The target is the HTH-type transcriptional repressor YtrA, from bacteria.

Target sequence: MIIINDRSPIPIYRQIVEALRREIFSGVYEPDSRFPSIRELSAELKVNPATISKAFQELESDNLIYFKRGQGAFVTPQNEDKVLKQIKIEIMRKIEEIVKNSVTMGLSRAHLKNIFETVLDNQEVK

Starting binder sequence: MTLEEMFEMIQRAVEKEMNPEQREQGAELFKNFAIPNIAKADEMTDGQEDVALMRFYYGLRAIAAQ

A model of the two together, with the target as the first chain:
């Protein structure tokens, strides 16, 4: 399920790409199955078809969907290593944003390390 | 929403990134590509529409990038 937050500073098309990427990597869509149409997504999310087209372009560019002439968009098979790599990239981007904001607020490298270790310990990440 | 409306909405959105000459090229693309697809919309599946909409979108983006 795609949830758009119009109060977020993140552009709506980016939110759509990230949500669809998560659905593909989490296995919501079977490999080589039909992907939702531009018409369906535009109607469900109440966004301009151009916004959906932009999201589709990005997903296709990332090899997450592909088009069959005369049939439309389909989900590209993803192997386990590729799935993990994409998750790591997304997590890295989020951490980078947190670090940037933390430095702006005056936190030191040592403070950030301690915070991250504390979060890991609280969640019992092995 | 009709296929014609979707083509028009895509064109209006991408035109914001275009100068007058590029907008004229976009209008020619609409005439030569979008209109023939609109004329056969009753015979098209959602997948066929997606392919046409994406080809149109890519064409407009190429014009805007000039």
């Amino acid at each position: 399920m795609i949830i758009i937050n119009d109060r977020s500073p993140i552009p709506i098309y980016r939110q759509i790409v990230e949500a669809l990427r998560r659905e593909i990597f989490s296995g919501v869509y079977e490999p080589d199955s039909r992907f939702p149409s531009i018409r369906e997504l535009s109607a469900e999310l109440k966004v301009n078809p151009a916004t959906i087209s932009k999201a589709f372009q990005e997903l296709e560019s990332d090899n997450l969907i592909y088009f069959k002439r005369g049939q439309g968009a389909f989900v590209t098979p993803q192997n386990e290593d590729k799935v993990l790599k994409q998750i790591k990239i997304e997590i890295m981007r989020k951490i980078e944003e947190i670090v940037k904001n933390s430095v702006t607020m005056g936190l030191s490298r040592a403070h950030l390390k301690n915070i991250f270790e504390t979060v890991l310990d609280n969640q019992e990440v092995k | 929403m009709t296929l014609e409306e979707m083509f028009e909405m895509i064109q209006r959105a991408v035109e914001k990134e275009m100068n007058p000459e590029q907008r004229e090229q976009g209008a020619e693309l609409f005439k030569n590509f979008a209109i023939p697809n609109i004329a056969k919309a009753d015979e098209m599946t959602d997948g066929q529409e997606d392919v046409a909409l994406m080809r149109f979108y890519y064409g407009l983006r190429a014009i805007a990038a000039q």

Every structure and binding outcome described here was computed, and none was measured in an experiment.

## Step 1: M54F

M54, in the binder's third helix, nestled among the target's I38, S53, F56, Q57 and F67. With phenylalanine there, predicted binding was greatly reduced. The variant could not be placed reliably on the target. A rigid ring probably fits this largely hydrophobic pocket less well than flexible methionine.

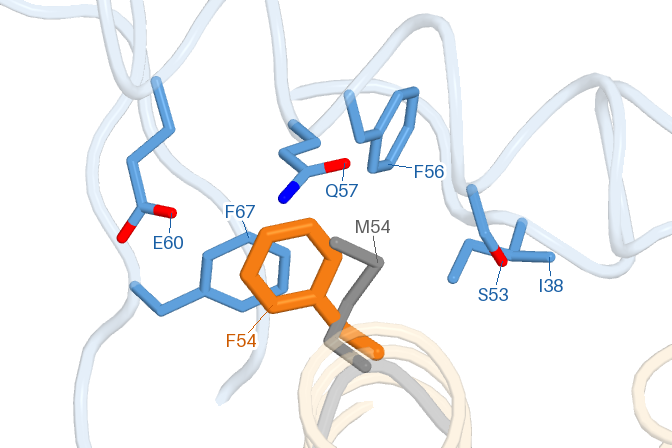
M54F beside the target's I38, S53, F56, Q57, E60 and F67, with the old side chain gray, the new one orange and target residues blue. These views use one predicted model apiece and draw its polar contacts as dashes; the text follows the consensus of the predictions, so the two can differ.

## Step 2: M54R

The same methionine, lying against the target's I38, F56 and F67, became arginine. Predicted affinity fell steeply, and the binding mode was uncertain. Arginine is also long and flexible, but burying its charge among hydrophobic side chains is likely to be costly.

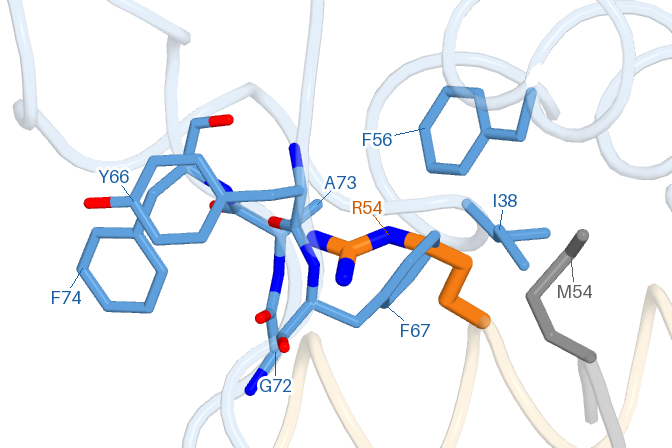
M54R overlaid on the parent's pose, with target residues including I38, F56 and F67.

## Step 3: R61M

The binder's R61, further along helix 3, only grazed the target's K54 and Q57. The methionine variant was a much poorer predicted binder. It had no dependable placement, and such faint contacts do not explain so large a loss.

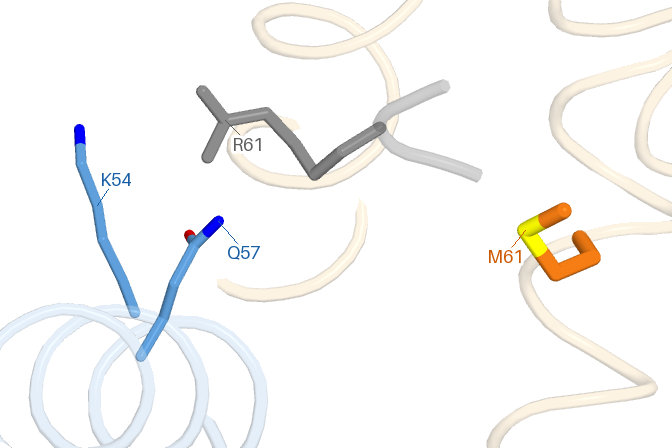
R61M overlaid on the parent's pose, near the target's K54 and Q57.

## Step 4: E49D

E49, in binder helix 3, formed a salt bridge with the target's R39. Aspartate came out far behind in the prediction, with no trustworthy complex to inspect. It keeps the charge but is one carbon shorter, so it may have been less able to hold the pairing in this parent.

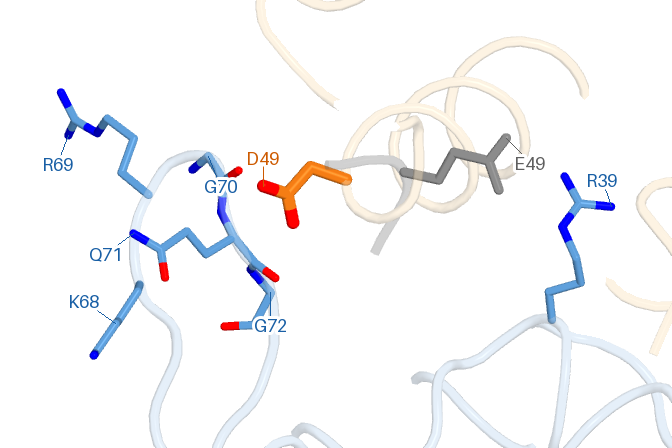
E49D overlaid on the parent's pose, with the target's R39 and K68 through G72.

## Step 5: M9V + D46E + Y58P

M9, in binder helix 1, rested on the target's N48 and P49. In helix 3, D46 made a salt bridge to target R39, while Y58 lay against target Q57 and hydrogen-bonded to target E60. The predicted effect was strongly negative, and the binder's position was unresolved. Proline is a plausible suspect because it disrupts helices and lacks tyrosine's hydroxyl, but the three edits cannot be separated.

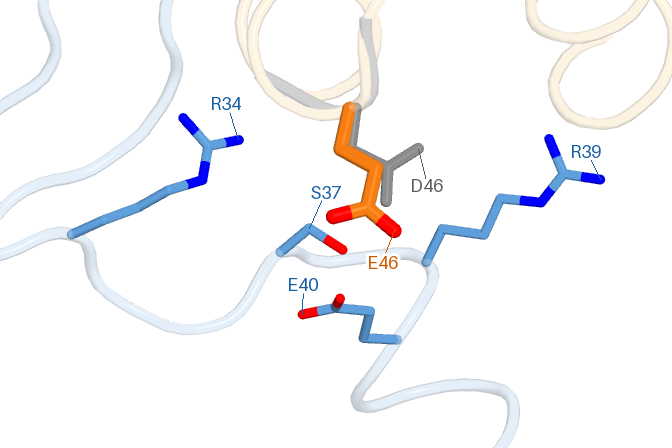
D46E with the target's R34, S37, R39 and E40.

## Step 6: L53I

L53, in binder helix 3, leaned on the target's I38. Predicted binding improved with isoleucine, and this variant became the parent. The new residue touched the same partner. Moving the side chain's branch closer to the backbone may have given a snugger hydrophobic fit against I38.

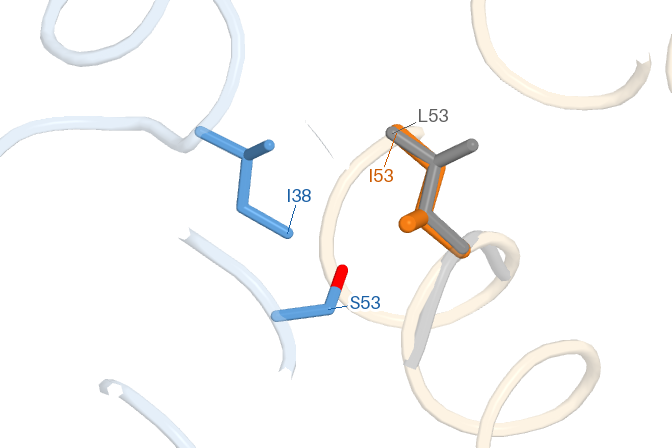
L53I beside the target's I38 and S53.

## Step 7: I35E

I35 sat in binder helix 2 and had no lasting contact with the target. The glutamate variant was a better predicted binder, and the edit was kept. E35 also stayed clear of the target. The only new interface feature brought binder D46 near the like-charged target E40, which hardly explains a gain. The benefit may have arisen within the binder itself.

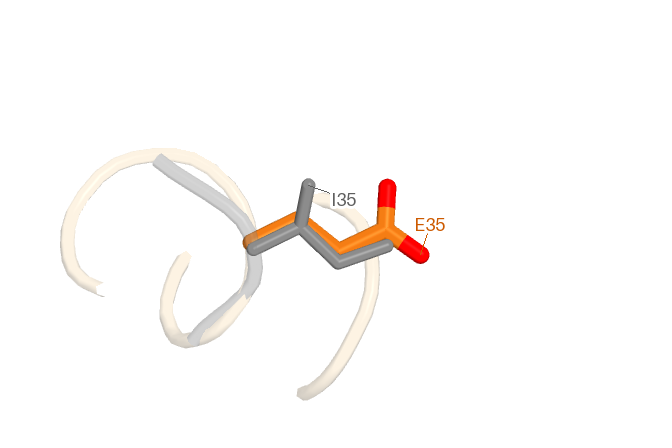
I35E, with no target residue close enough to be drawn.

## Step 8: L3F + Y57F + Y58I

The binder's L3, in helix 1, brushed target R39. Y57 lay along the target helix bearing S53, K54 and Q57, and Y58 contacted target Q57 and E60. Together the edits reduced predicted binding.

F3 remained peripheral, F57 traded target Q57 for A50, and I58 scarcely reached Q57 and had no hydrogen bond to E60. Binder M6 gained contact with target I38, and binder R55 no longer sat near the like-charged target R69. The lost tyrosine interactions may have outweighed these changes, although no edit was isolated.

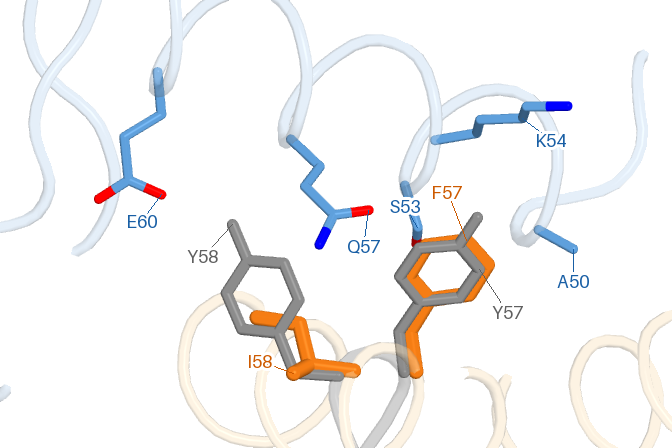
Y57F and Y58I with the target's A50, S53, K54, Q57 and E60.

## Step 9: R61E

In this parent, the binder's R61 made no persistent contact with the target. Reversing its charge made predicted affinity fall sharply. E61 made no steady contact either, so the interface offers no direct explanation. Since methionine had also fared badly, arginine may support the binder's own structure or its overall charge balance.

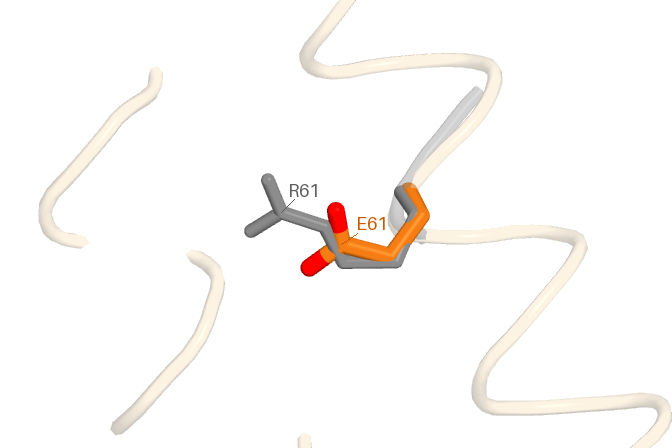
R61E, with no target residue near enough to be shown.

## Step 10: M54F

This edit was repeated on the current parent, where binder M54 still met the target's I38, S53, F56, Q57 and F67. The variant came out far behind in the prediction.

F54 kept four of those partners but exchanged S53 for E60. Binder Q48 gained a backbone hydrogen bond to target G70, and binder D50 reached target G72 and the backbone of A73. Meanwhile, binder M1 left target P49, and binder D46 moved away from target E40 and lost its salt bridge to R39. The ring seems to have shifted the binder, making contacts on one side at the expense of the other.

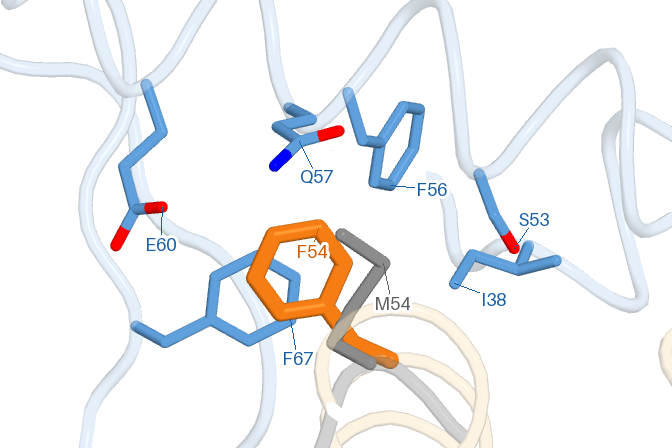
M54F among the target's I38, S53, F56, Q57, E60 and F67.

## Step 11: M6K

M6, in binder helix 1, lay across the target's R39 and P49. Lysine gave a far poorer predicted binder, with no well-defined docking arrangement. It probably weakened the nonpolar contact while placing a positive charge next to the positive R39.

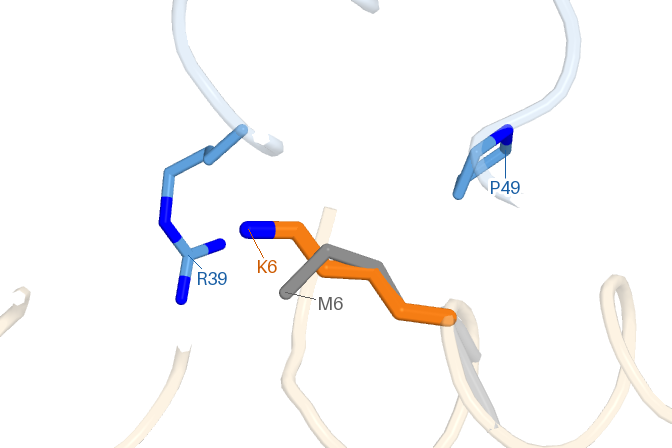
M6K overlaid on the parent's pose, beside the target's R39 and P49.

## Step 12: Q11L + G26A + R55K

The binder's Q11 in helix 1 and G26 in helix 2 had no steady target partners, while R55 in helix 3 sat near the like-charged target R69. Predicted affinity rose, and all three edits passed into the new parent.

None of the new residues made lasting contact with the target, and the close approach to R69 was gone. Lysine may have eased that repulsion, while alanine and leucine, both good helix formers, may have steadied the fold. The gain can only be credited to the set.

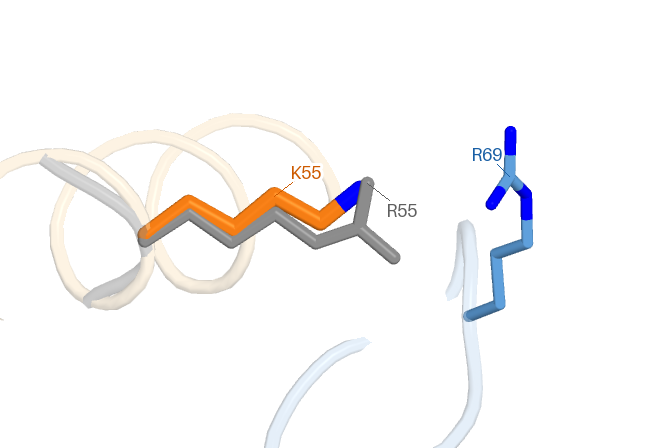
R55K near the target's R69.

## Step 13: M9L + A13V + E49N

Binder M9 contacted the target's N48 and P49, A13 lightly touched its N48 and A50, and E49 paired with its R39. The predicted effect was large and negative, and no reliable complex emerged. Asparagine cannot form a salt bridge, and the two branched residues may have sat awkwardly near N48. Any of the three could have contributed.

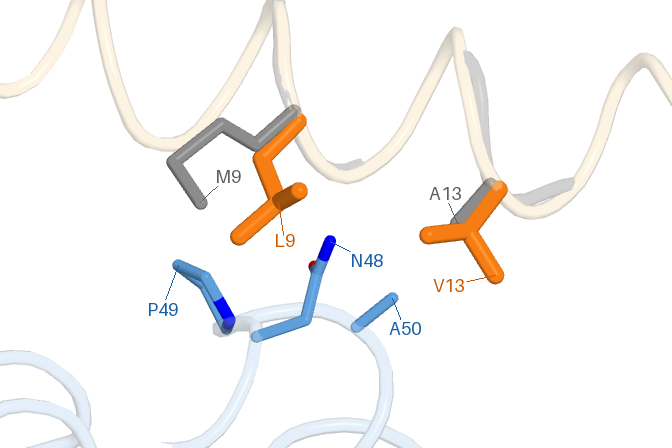
M9L and A13V overlaid on the parent's pose, by the target's N48, P49 and A50.

## Step 14: L3F + Q48M + Y57N

Binder L3 skimmed target R39, Q48 rested against the target's G70 loop, and Y57 covered target S53, K54 and Q57. Predicted binding was much reduced.

F3 and M48 kept the old contacts. N57 hydrogen-bonded to target S53 and the backbone of A50, but did not reach K54 or Q57. Binder M9 and M54 gained backbone hydrogen bonds to target N48 and Q57, respectively. However, binder Y58 lost its bond to target E60, and binder R61 approached the like-charged target K54. The new hydrogen bonds may have been poor compensation for a broad aromatic surface, though the other edits could share the blame.

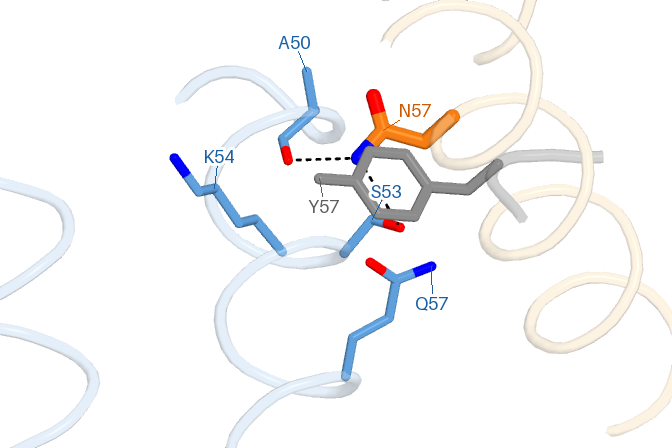
Y57N with the target's A50, S53, K54 and Q57.

## Step 15: M6Q

Binder M6, spanning the target's R39 and P49, was replaced by a neutral, polar residue of similar length. Predicted affinity fell a long way. Q6 kept the contact with P49 but lost R39. Taken with the lysine result, this suggests that the site needs methionine's nonpolar surface, and that avoiding a positive charge is not enough.

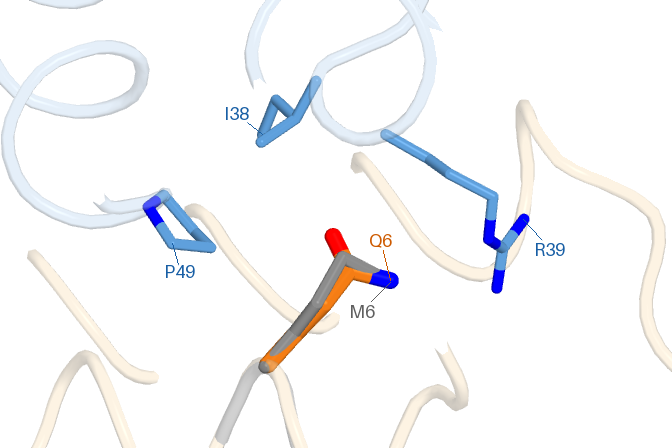
M6Q beside the target's I38, R39 and P49.

## Step 16: L3Y

The binder's L3 made only glancing contact with the target's R39. Tyrosine came out far behind in the prediction. Y3 engaged R39 no more closely, and binder M6 picked up a contact with target I38. These contacts do not account for the loss, though the ring may have disturbed the start of helix 1.

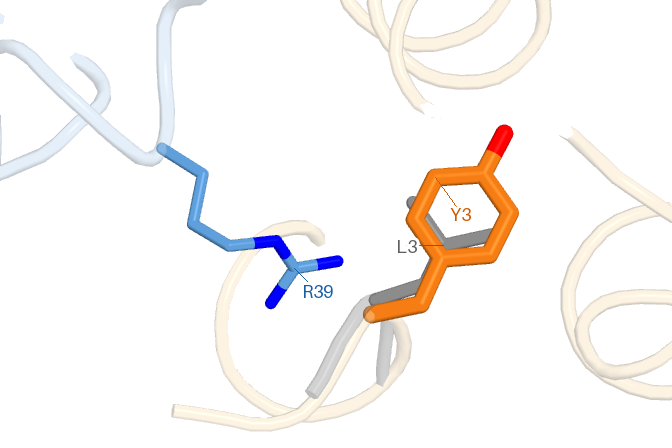
L3Y near the target's R39.

## Step 17: A13L

A13, in binder helix 1, was just within reach of the target's N48 and A50. The leucine variant was a much poorer predicted binder. L13 pressed more fully on both residues, and binder M9 gained a backbone hydrogen bond to N48, but binder Y57 lost contact with target Q57. The larger side chain may have acted as a wedge, showing how filling one gap can cost contact elsewhere.

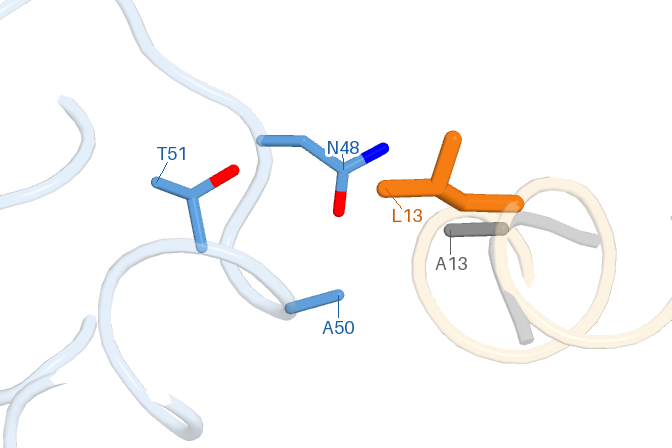
A13L with the target's N48, A50 and T51.

## Step 18: E49H

Binder E49 still held its salt bridge to the target's R39. With histidine in its place, the predicted effect was strongly negative. H49 made a hydrogen bond to R39, but the ionic pairing was gone. That difference points to negative charge as an important property at this position.

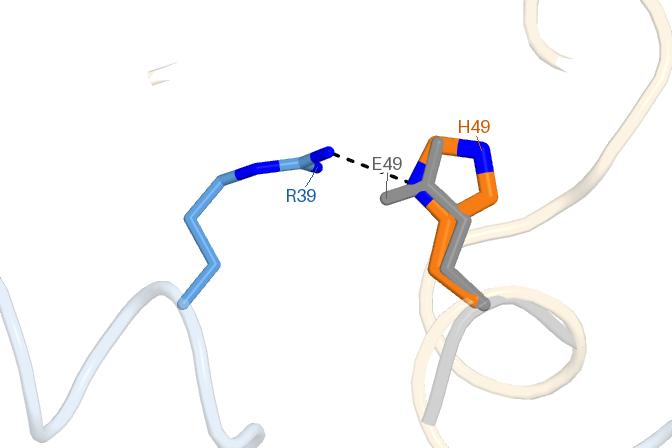
H49, introduced by E49H, beside the target's R39.

## Step 19: E49D

The binder glutamate paired with target R39 was again shortened to aspartate, now in the current parent. Predicted binding was essentially unchanged, and the parent retained E49. D49 preserved the salt bridge, so the shorter acid could reach R39 after all. The contrast with step 4 suggests that the intervening edits made the design more tolerant, a reminder that an edit's effect depends on its background.

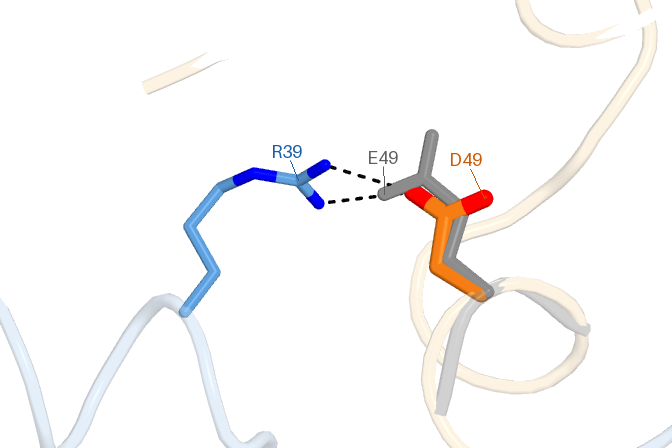
E49D beside the target's R39.

## The resulting design

The best design was the parent from step 12, carrying Q11L + G26A + I35E + L53I + R55K. It was a far better predicted binder than the starting design, and its interface was modelled with confidence. Of the five changed residues, only I53 steadily touched the target.

Final binder sequence: MTLEEMFEMILRAVEKEMNPEQREQAAELFKNFAEPNIAKADEMTDGQEDVAIMKFYYGLRAIAAQ

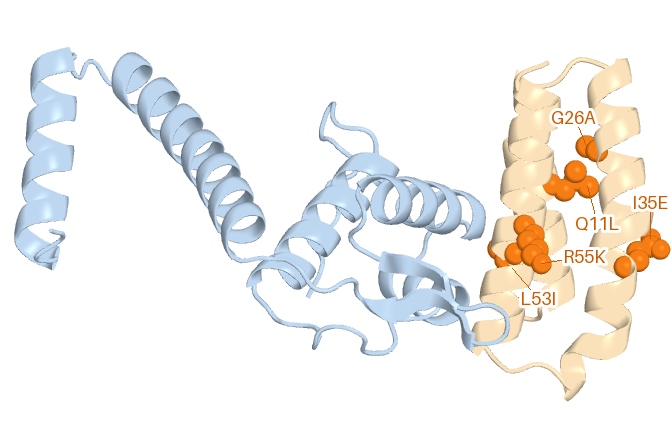
The whole final complex, with the target pale blue, the binder pale orange and side chains that differ from the start as orange spheres.

## What this target wants

The predictions favor a binder that presents helices 1 and 3 to YtrA. At the center, they favor flexible, nonpolar methionine at binder position 54, in the pocket lined by target I38, F56 and F67, with isoleucine at 53 against I38. Target R39 is best met by an acid at binder position 49, with glutamate the safer choice across parents, and by methionine at 6.

The favored design also pairs binder D46 with target R39, and binder D50 with target R34 and the backbone of I38. Binder M1, M9 and I10 gather around target P49, and Q48 rests on target G70. Binder Y57 and Y58 cover the target helix from S53 to E60. These residues were never changed singly, so their individual importance is less certain.

The predictions disfavor phenylalanine or arginine at binder position 54, polar replacements at 6, losing the acid at 49, and extra bulk at 3 or 13. They also favor keeping R61 despite its marginal contact. With the main contacts preserved, the modelled gains came from a subtle change of hydrophobic shape and from edits outside the direct contacts, possibly by steadying the fold or easing charge repulsion.